The target is ferrous iron transport protein A from Brevundimonas.

Target sequence: MTEIITLSRARRGQGGRIHAVEAIEANPADALELERRLLEFGLVEGARVQMIHEGPVGRDPVVLDVEGMRIALRRHEVRGLSLALTGTDAAE

Starting nanobody, numbered sequentially along the chain: ELQLVESGGGLVQAGGSLTVSCAASGRTFDIPLMGWSRQAPGKERELVAVILSSGSTRYADTVKGRFTISRDNAKNTLYLQMNSLKPEDTAMYYCAALSRRDLGNLYWGQGTQVTVSG

Predicted starting complex, target first:
């Protein structure tokens, strides 16, 4: 059974495939911009993603490896992303 | 090619209601977000409502509680129900769609005019 977690719960080293994408912003223009930015970074359903690093203050920013490219996002920007975990890549 | 055609605009009295529609044709799948924007003469374009593929909705504060966006996927049609209309709602209303397949290109319709008279 494939475990689905919100991306914001992923620990350093955990990875998998994007399960769902939703731009969680209350303002329509911000939701559109975030949705567009996520698409441009390749953060779409099925994309391979790994949590690489979290910043020292508030675990922010979040650095992800998306299909081999590293990108940095704020934790609030990834709240609407879920990840289907791909096994034992968890940090430990 | 995704094409968007708006309709249903017109003249309405303040306090009244009006529904505008947007018919989508062509490549109508993989659209994570659709929405309504408006532009009054001399004003910046304002995105007033969006609906995500999940069905969740977002509204600008200026229309919250008065406007309702909805989407009929079987008919490939987007709606905006506008209630309690005010003269300041007078604008050209444009349908918008964000296409996943075209690298996040934003598609617009030609617009439909809504005029609210006091």
């Amino acid at each position: 059974m494939t475990e689905i977690i919100t991306l914001s719960r992923a620990r350093r080293g955990q990875g998998g495939r994007i399960h769902a994408v939703e731009a969680i912003e209350a303002n329509p223009a911000d939701a559109l911009e975030l949705e567009r930015r996520l698409l441009e970074f390749g953060l779409v359903e099925g994309a391979r993603v790994q949590m690489i690093h979290e910043g020292p203050v508030g675990r922010d920013p979040v650095v992800l490896d998306v299909e081999g490219m590293r990108i940095a996002l704020r934790r609030h920007e990834v709240r609407g992303l879920s990840l289907a975990l791909t096994g034992t890549d968890a940090a430990e | 090619e995704l094409q968007l055609v708006e309709s249903g605009g017109g003249l309405v009295q303040a306090g009244g209601s009006l529904t505008v529609s947007c018919a989508a044709s062509g490549r109508t799948f993989d659209i994570p977000l659709m929405g309504w924007s408006r532009q009054a003469p001399g004003k910046e374009r304002e995105l007033v409502a969006v609906i995500l593929s999940s069905g969740s909705t977002r509204y600008a504060d200026t229309v919250k509680g008065r406007f309702t966006i909805s989407r009929d996927n079987a008919k490939n049609t987007l709606y905006l129900q506008m209630n309690s209309l005010k003269p300041e709602d007078t604008a050209m209303y444009y349908c918008a769609a964000l296409s996943r397949r075209d690298l996040g290109n934003l598609y617009w319709g030609q617009g439909t005019q809504v005029t609210v008279s006091g």

All structures and effects described here are computed, so each outcome reflects a model's prediction and not a laboratory measurement.

## Variant 1: p.Leu98Phe

Leu98, in the binder's CDR3, rests against Leu32, Glu35, Arg36 and Leu39 on a target helix. Replacing it with phenylalanine is predicted to diminish binding sharply, and the starting design remains the parent sequence. The variant cannot be placed reliably on the target, possibly because a rigid aromatic ring fits poorly where the branched leucine lies.

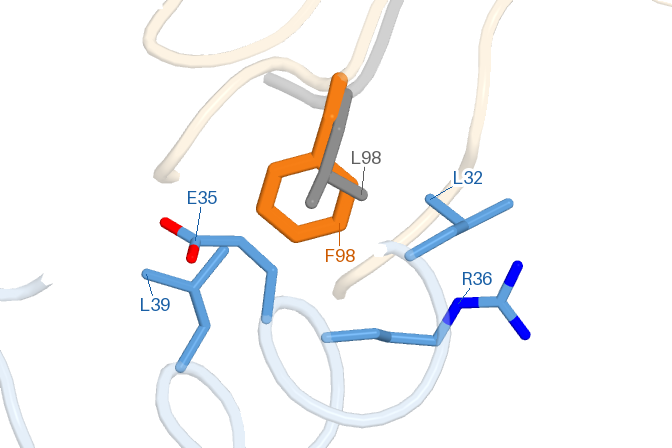
Binder mutation p.Leu98Phe is overlaid on the parent pose, with the old side chain in gray, the new one in orange and target Leu32, Glu35, Arg36 and Leu39 in blue. Here and below, any dashes link polar atoms that lie close in one sampled model; the text goes by what most predictions agree on, which may be fewer bonds.

## Variant 2: p.Leu52Asn

This mutation puts a polar amide in place of CDR2 Leu52, which only grazes target Glu22 and Ala23. Predicted binding is much weaker. No dependable bound structure emerges, and the sparse original contacts do not explain so large an effect.

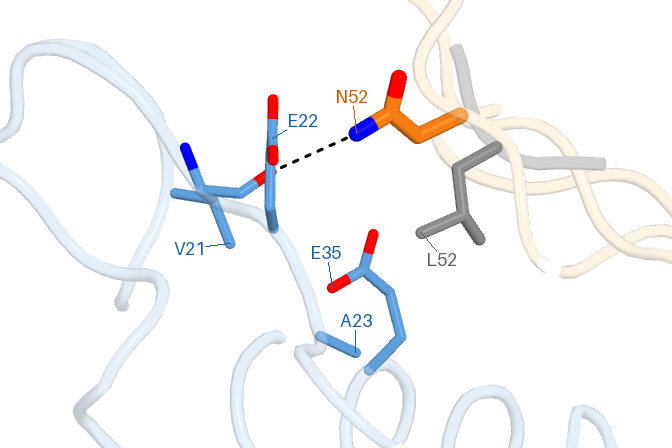
Binder mutation p.Leu52Asn is shown with target Val21, Glu22, Ala23 and Glu35.

## Variant 3: p.Leu98Arg

Arginine replaces the CDR3 leucine that meets target Leu32, Glu35, Arg36 and Leu39. The change is expected to hurt binding severely, and it leaves the complex poorly defined. Although target Glu35 offers an opposite charge, a long cationic side chain probably sits badly between the target's leucines and beside its Arg36.

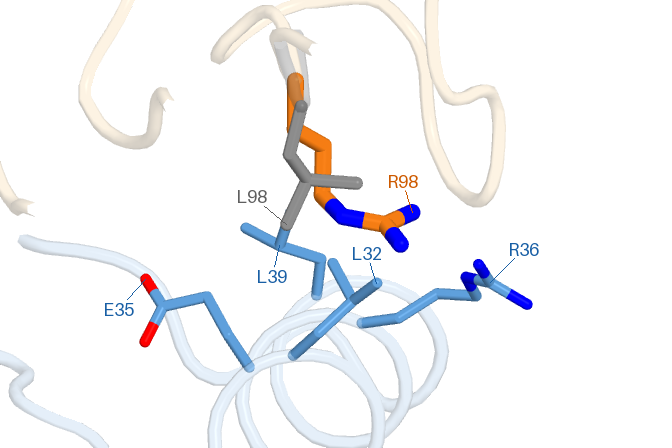
Binder mutation p.Leu98Arg is overlaid on the parent pose beside target Leu32, Glu35, Arg36 and Leu39.

## Variant 4: p.Arg100Trp

Arg100 of CDR3 lies against target Leu39 and Val44. With tryptophan in its place, predicted binding is far weaker. The new contacts cannot be assigned with confidence. Hydrophobic neighbours might seem to suit an indole ring, but the site may need the flexibility or charge of arginine.

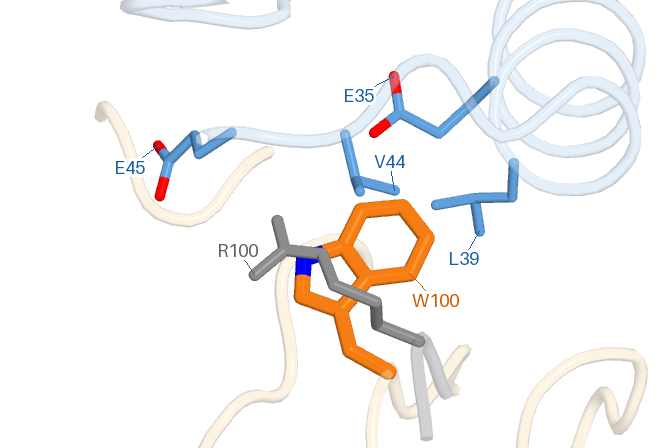
Binder mutation p.Arg100Trp is overlaid on the parent pose near target Glu35, Leu39, Val44 and Glu45.

## Variant 5: p.Tyr59Asn

Asparagine replaces CDR2 Tyr59, which has only marginal contact with target Ala26 and Pro28. Predicted binding is essentially unchanged, and the mutation is not retained. Asn59 is similarly peripheral, while binder Ala60 gains a contact with target Pro28. The aromatic ring appears to contribute little to the interface.

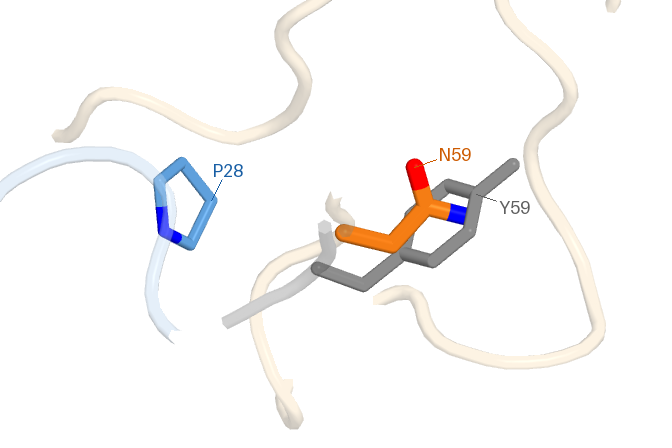
Binder mutation p.Tyr59Asn is shown next to target Pro28.

## Variant 6: p.Pro32His

Pro32 of CDR1 sits against target Glu35 and Leu39 but cannot donate a hydrogen bond. Histidine here is predicted to boost binding, and this variant becomes the parent sequence.

His32 keeps the contact with target Leu39 and hydrogen-bonds to Glu35. Binder Ser53 also gains a hydrogen bond to that glutamate, and binder Leu52 settles against target Ala31 and Glu35. In CDR3, Leu98 loses contact with target Leu32 and Glu35, and Arg100 with target Val44. Better polar pairing around the Glu35 carboxylate plausibly outweighs these losses.

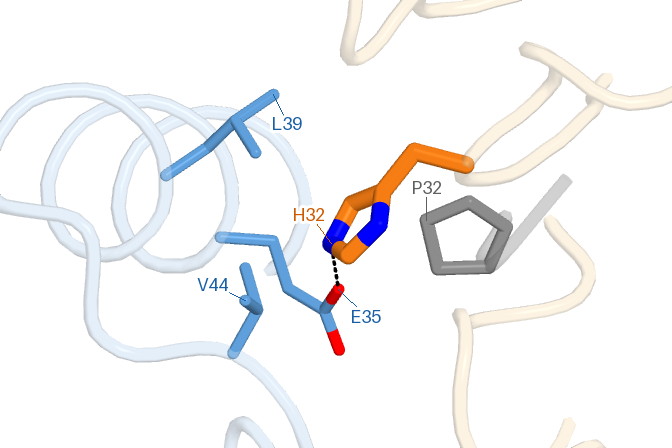
Binder mutation p.Pro32His is shown with target Glu35, Leu39 and Val44.

## Variant 7: p.Leu52Lys

Lysine replaces CDR2 Leu52, now in contact with target Ala31 and Glu35. The mutation is predicted to diminish binding greatly, and no convincing bound arrangement results despite the nearby glutamates. Taken with the asparagine variant, this suggests that position 52 needs a nonpolar side chain, either for the interface or to support its own loop.

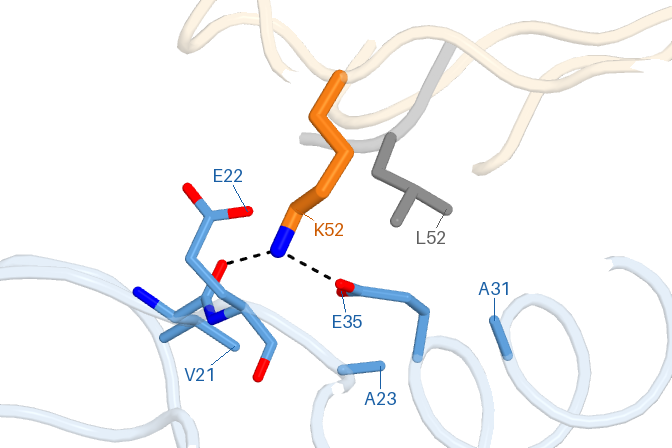
Binder mutation p.Leu52Lys is shown among target Val21, Glu22, Ala23, Ala31 and Glu35.

## Variant 8: p.Leu98Gln

In the current parent sequence, CDR3 Leu98 leans mainly on target Arg36. Glutamine, similar in size but polar, gives much weaker predicted binding and an uncertain docking geometry. Since aromatic, charged and neutral polar replacements all fare badly, both the shape and the hydrophobicity of leucine probably matter.

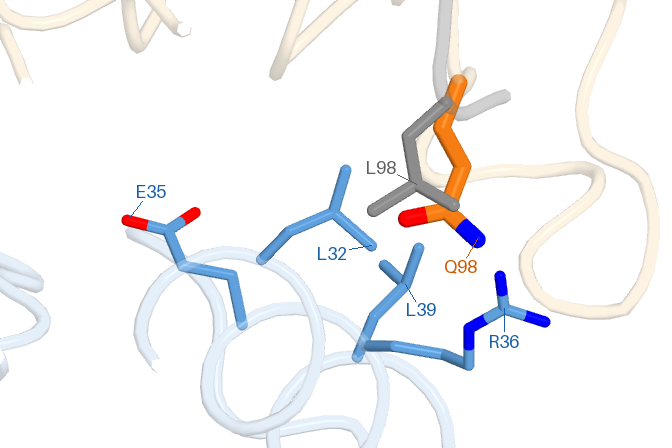
Binder mutation p.Leu98Gln is overlaid on the parent pose with target Leu32, Glu35, Arg36 and Leu39.

## Variant 9: p.Tyr59Val and p.Arg100Asn

Valine replaces CDR2 Tyr59, at the fringe of target Ala26 and Pro28, and asparagine replaces CDR3 Arg100, which contacts target Leu39. Together they are expected to hurt binding badly. The model offers no reliable complex. Losing Arg100 is the likelier cause, given the earlier single mutations at these positions, but this variant does not separate the two effects.

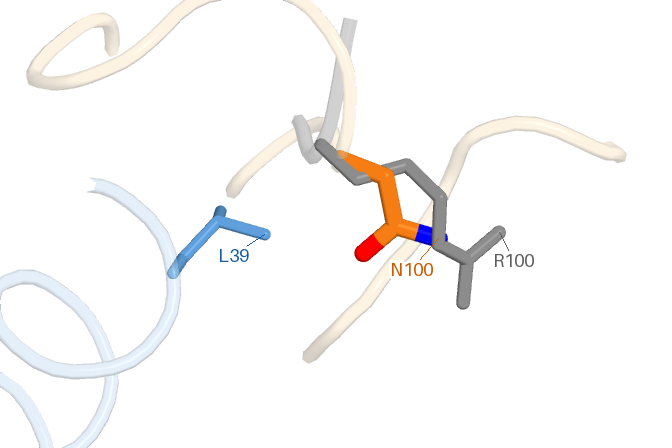
Binder mutation p.Arg100Asn is overlaid on the parent pose beside target Leu39.

## Variant 10: p.Ser56Phe and p.Leu103Tyr

Aromatic residues replace both CDR2 Ser56, which hydrogen-bonds to target Glu22, and CDR3 Leu103, which just reaches target Glu40. Predicted binding is far weaker, and the binder's placement becomes uncertain. Phenylalanine lacks the hydroxyl that pairs with the carboxylate, and tyrosine may crowd the target helix. Either mutation, or both, could be responsible.

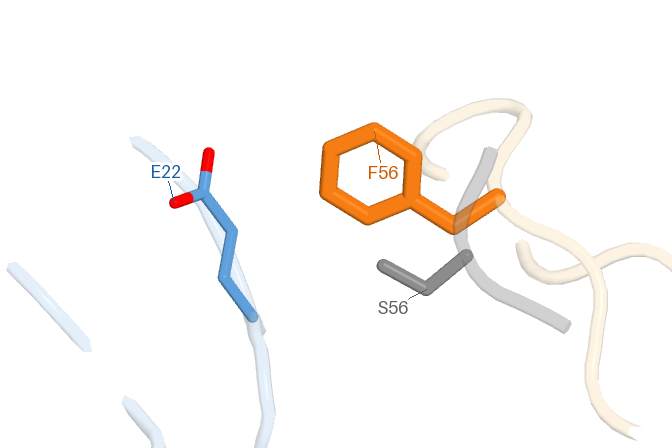
Binder mutation p.Ser56Phe is shown with target Glu22.

## Variant 11: p.Arg58Glu

Arg58 of CDR2 forms a salt bridge with target Glu22, hydrogen-bonds to the backbone of Ala23 and Glu25, and lies along Ala26 and Pro28. Reversing its charge is predicted to diminish binding drastically. No trustworthy bound structure remains. Glutamate cannot donate those hydrogen bonds and is probably repelled by this acidic target loop.

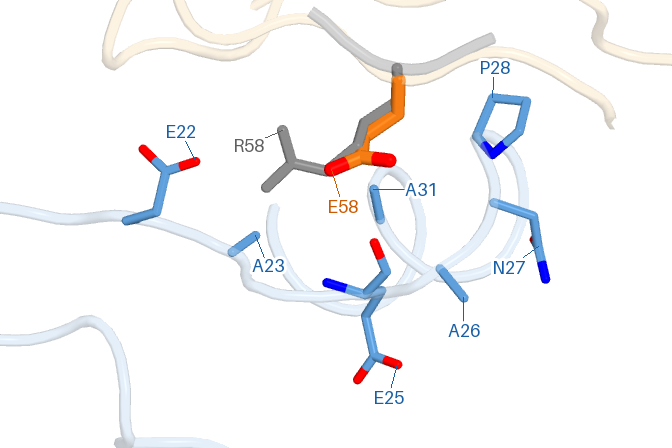
Binder mutation p.Arg58Glu is shown with target Glu22, Ala23, Glu25, Ala26, Asn27, Pro28 and Ala31.

## Variant 12: p.Leu33Ala

This mutation trims CDR1 Leu33, which presses against target Leu32 and Glu35, to a methyl side chain. Predicted binding is stronger, so Ala33 joins His32 in the parent sequence.

Alanine itself makes little contact, but its neighbours gain some. Binder His32 now also rests against target Glu35, binder Val50 reaches target Leu32, and binder Ser53 adds a backbone hydrogen bond with Glu35. Removing bulk may let CDR1 and CDR2 fit the helix more closely.

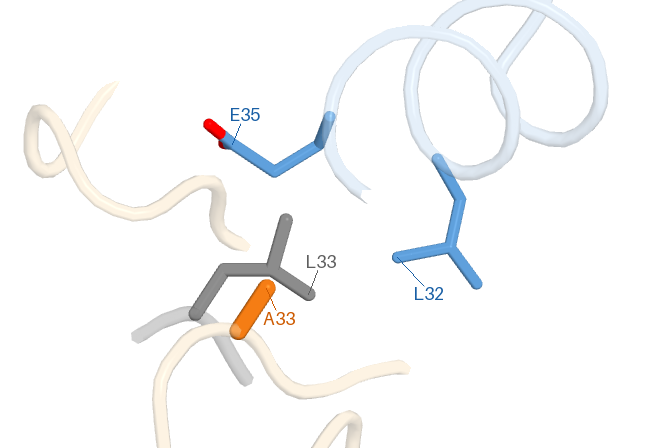
Binder mutation p.Leu33Ala is shown beside target Leu32 and Glu35.

## Variant 13: p.His32Phe

Phenylalanine replaces CDR1 His32, which hydrogen-bonds to target Glu35 and lies against both Glu35 and Leu39. The mutation is expected to hurt binding. Phe32 keeps the packing and extends it to target Val44, but forms no hydrogen bond. A polar partner for Glu35 therefore seems more valuable than added hydrophobic contact.

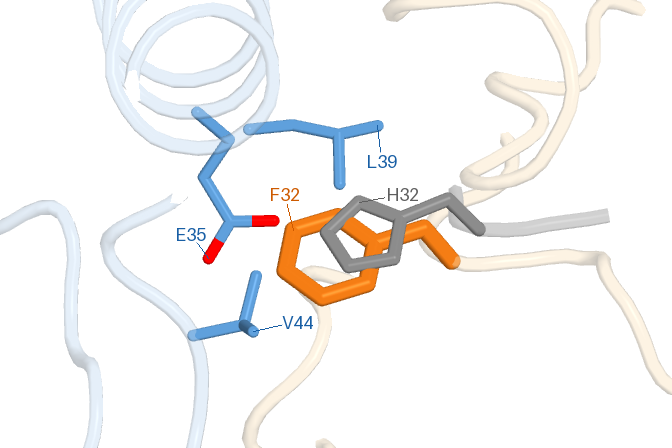
Binder mutation p.His32Phe is shown with target Glu35, Leu39 and Val44.

## Variant 14: p.Ser53Arg

Ser53 of CDR2 engages target Glu35 through side-chain and backbone hydrogen bonds. With arginine here, predicted binding is weaker. Arg53 preserves the backbone bond and reaches target Glu45 to form a salt bridge, but the side-chain bond to Glu35 disappears. The new ion pair apparently does not compensate for the short, well-placed hydroxyl.

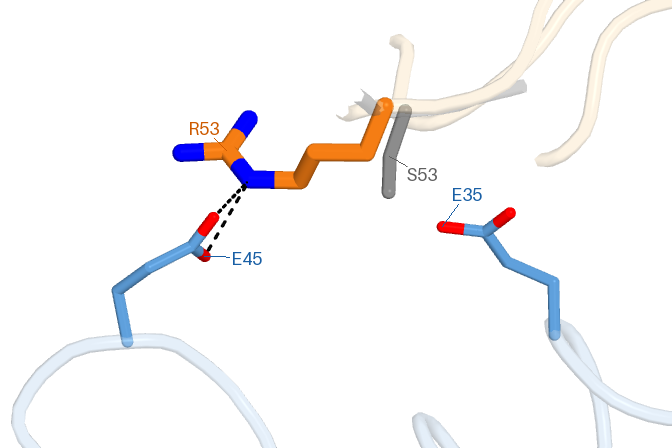
Binder mutation p.Ser53Arg is shown with target Glu35 and Glu45.

## Variant 15: p.Tyr59Phe

This mutation removes the hydroxyl from CDR2 Tyr59, which skims target Ala26 and Pro28. Predicted binding stays about the same, and the parent sequence keeps tyrosine. Phe59 makes the same faint contacts, consistent with a minor role for this side chain.

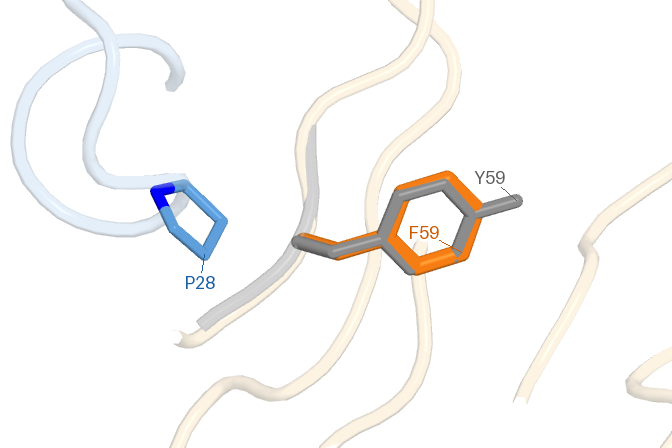
Binder mutation p.Tyr59Phe is shown near target Pro28.

## Variant 16: p.His32Ile and p.Ala33Arg

In CDR1, isoleucine replaces His32, which bonds to target Glu35 and contacts Leu39, while arginine replaces Ala33, which lightly touches target Leu32 and Glu35. The pair is predicted to diminish binding steeply, leaving no well-defined complex. It removes a hydrogen-bonding side chain at position 32 and restores bulk at position 33. Both changes may contribute, although their shares are unknown.

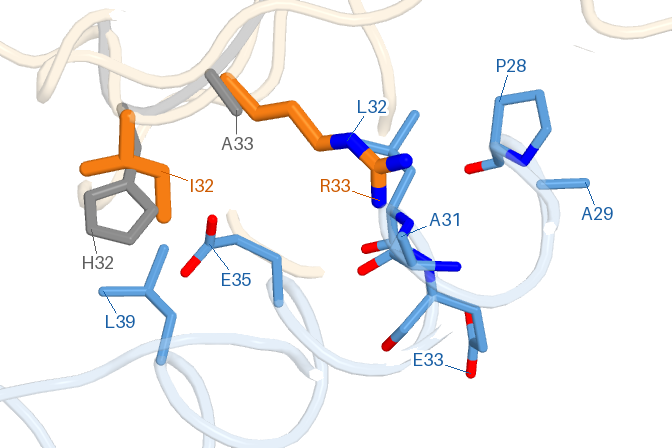
Binder mutations p.His32Ile and p.Ala33Arg are overlaid on the parent pose with target Pro28, Ala29, Ala31, Leu32, Glu33, Glu35 and Leu39.

## Variant 17: p.His32Ala and p.Ala33Ser

Alanine replaces binder His32, removing the ring that meets target Glu35 and Leu39, and serine replaces binder Ala33, near target Leu32 and Glu35. The combination is expected to help binding and becomes the parent sequence.

Ala32 makes only slight contact, while Ser33 now supplies the hydrogen bond to target Glu35. Binder Leu103 gains contacts with target Arg36 and Glu40. Meanwhile, binder Val50 loses contact with target Leu32, and binder Leu98 with target Glu35 and Leu39. CDR1 may benefit from satisfying the glutamate with less bulk, but neither mutation is tested alone.

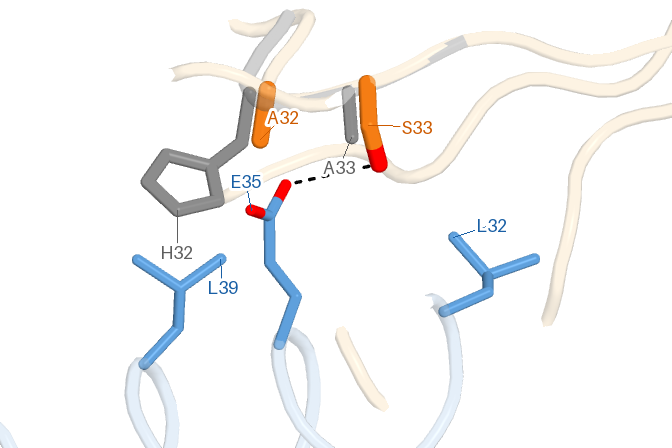
Binder mutations p.His32Ala and p.Ala33Ser are shown with target Leu32, Glu35 and Leu39.

## Final design

Variant 17 is the best design overall. It differs from the start by p.Pro32Ala and p.Leu33Ser, and its predicted binding is much stronger, although confidence in the modelled interface is only moderate.

Final sequence: ELQLVESGGGLVQAGGSLTVSCAASGRTFDIASMGWSRQAPGKERELVAVILSSGSTRYADTVKGRFTISRDNAKNTLYLQMNSLKPEDTAMYYCAALSRRDLGNLYWGQGTQVTVSG

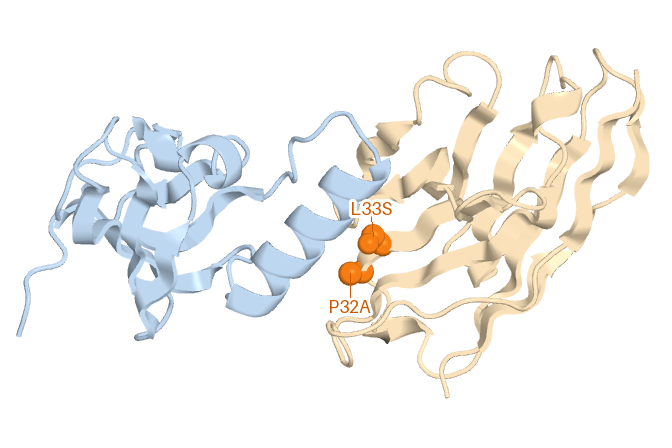
The whole final complex is shown with the target in pale blue, the binder in pale orange and the side chains changed by p.Pro32Ala and p.Leu33Ser as orange spheres.

## What the predictions favor

The predictions favor hydrogen-bond donors around two target glutamates. On the helix, Glu35 pairs with binder Ser33 and Ser53, with a small residue at binder position 32 alongside. In the preceding loop, Glu22 pairs with binder Ser54, Ser56 and Arg58, and that arginine also holds the target backbone.

Aliphatic side chains suit the remaining surface. Binder Leu52 covers target Ala31 and Glu35, and binder Leu98 meets target Leu32 and Arg36; neither tolerates any replacement tried. Binder Leu103 lies against target Arg36, Leu39 and Glu40. Binder Leu47, Val50 and Leu106 cover the patch around target Pro28 and Leu32, although no variant tests them. Binder Arg100 is best kept, for reasons the final contacts do not reveal, whereas position 59 accepts asparagine or phenylalanine.

The predictions disfavor polar or charged residues at binder positions 52 and 98, aromatic rings at 98 and 100, a negative charge at 58 and, probably, bulk at 33. They also argue against trading a hydrogen bond to target Glu35 for extra packing or a salt bridge elsewhere.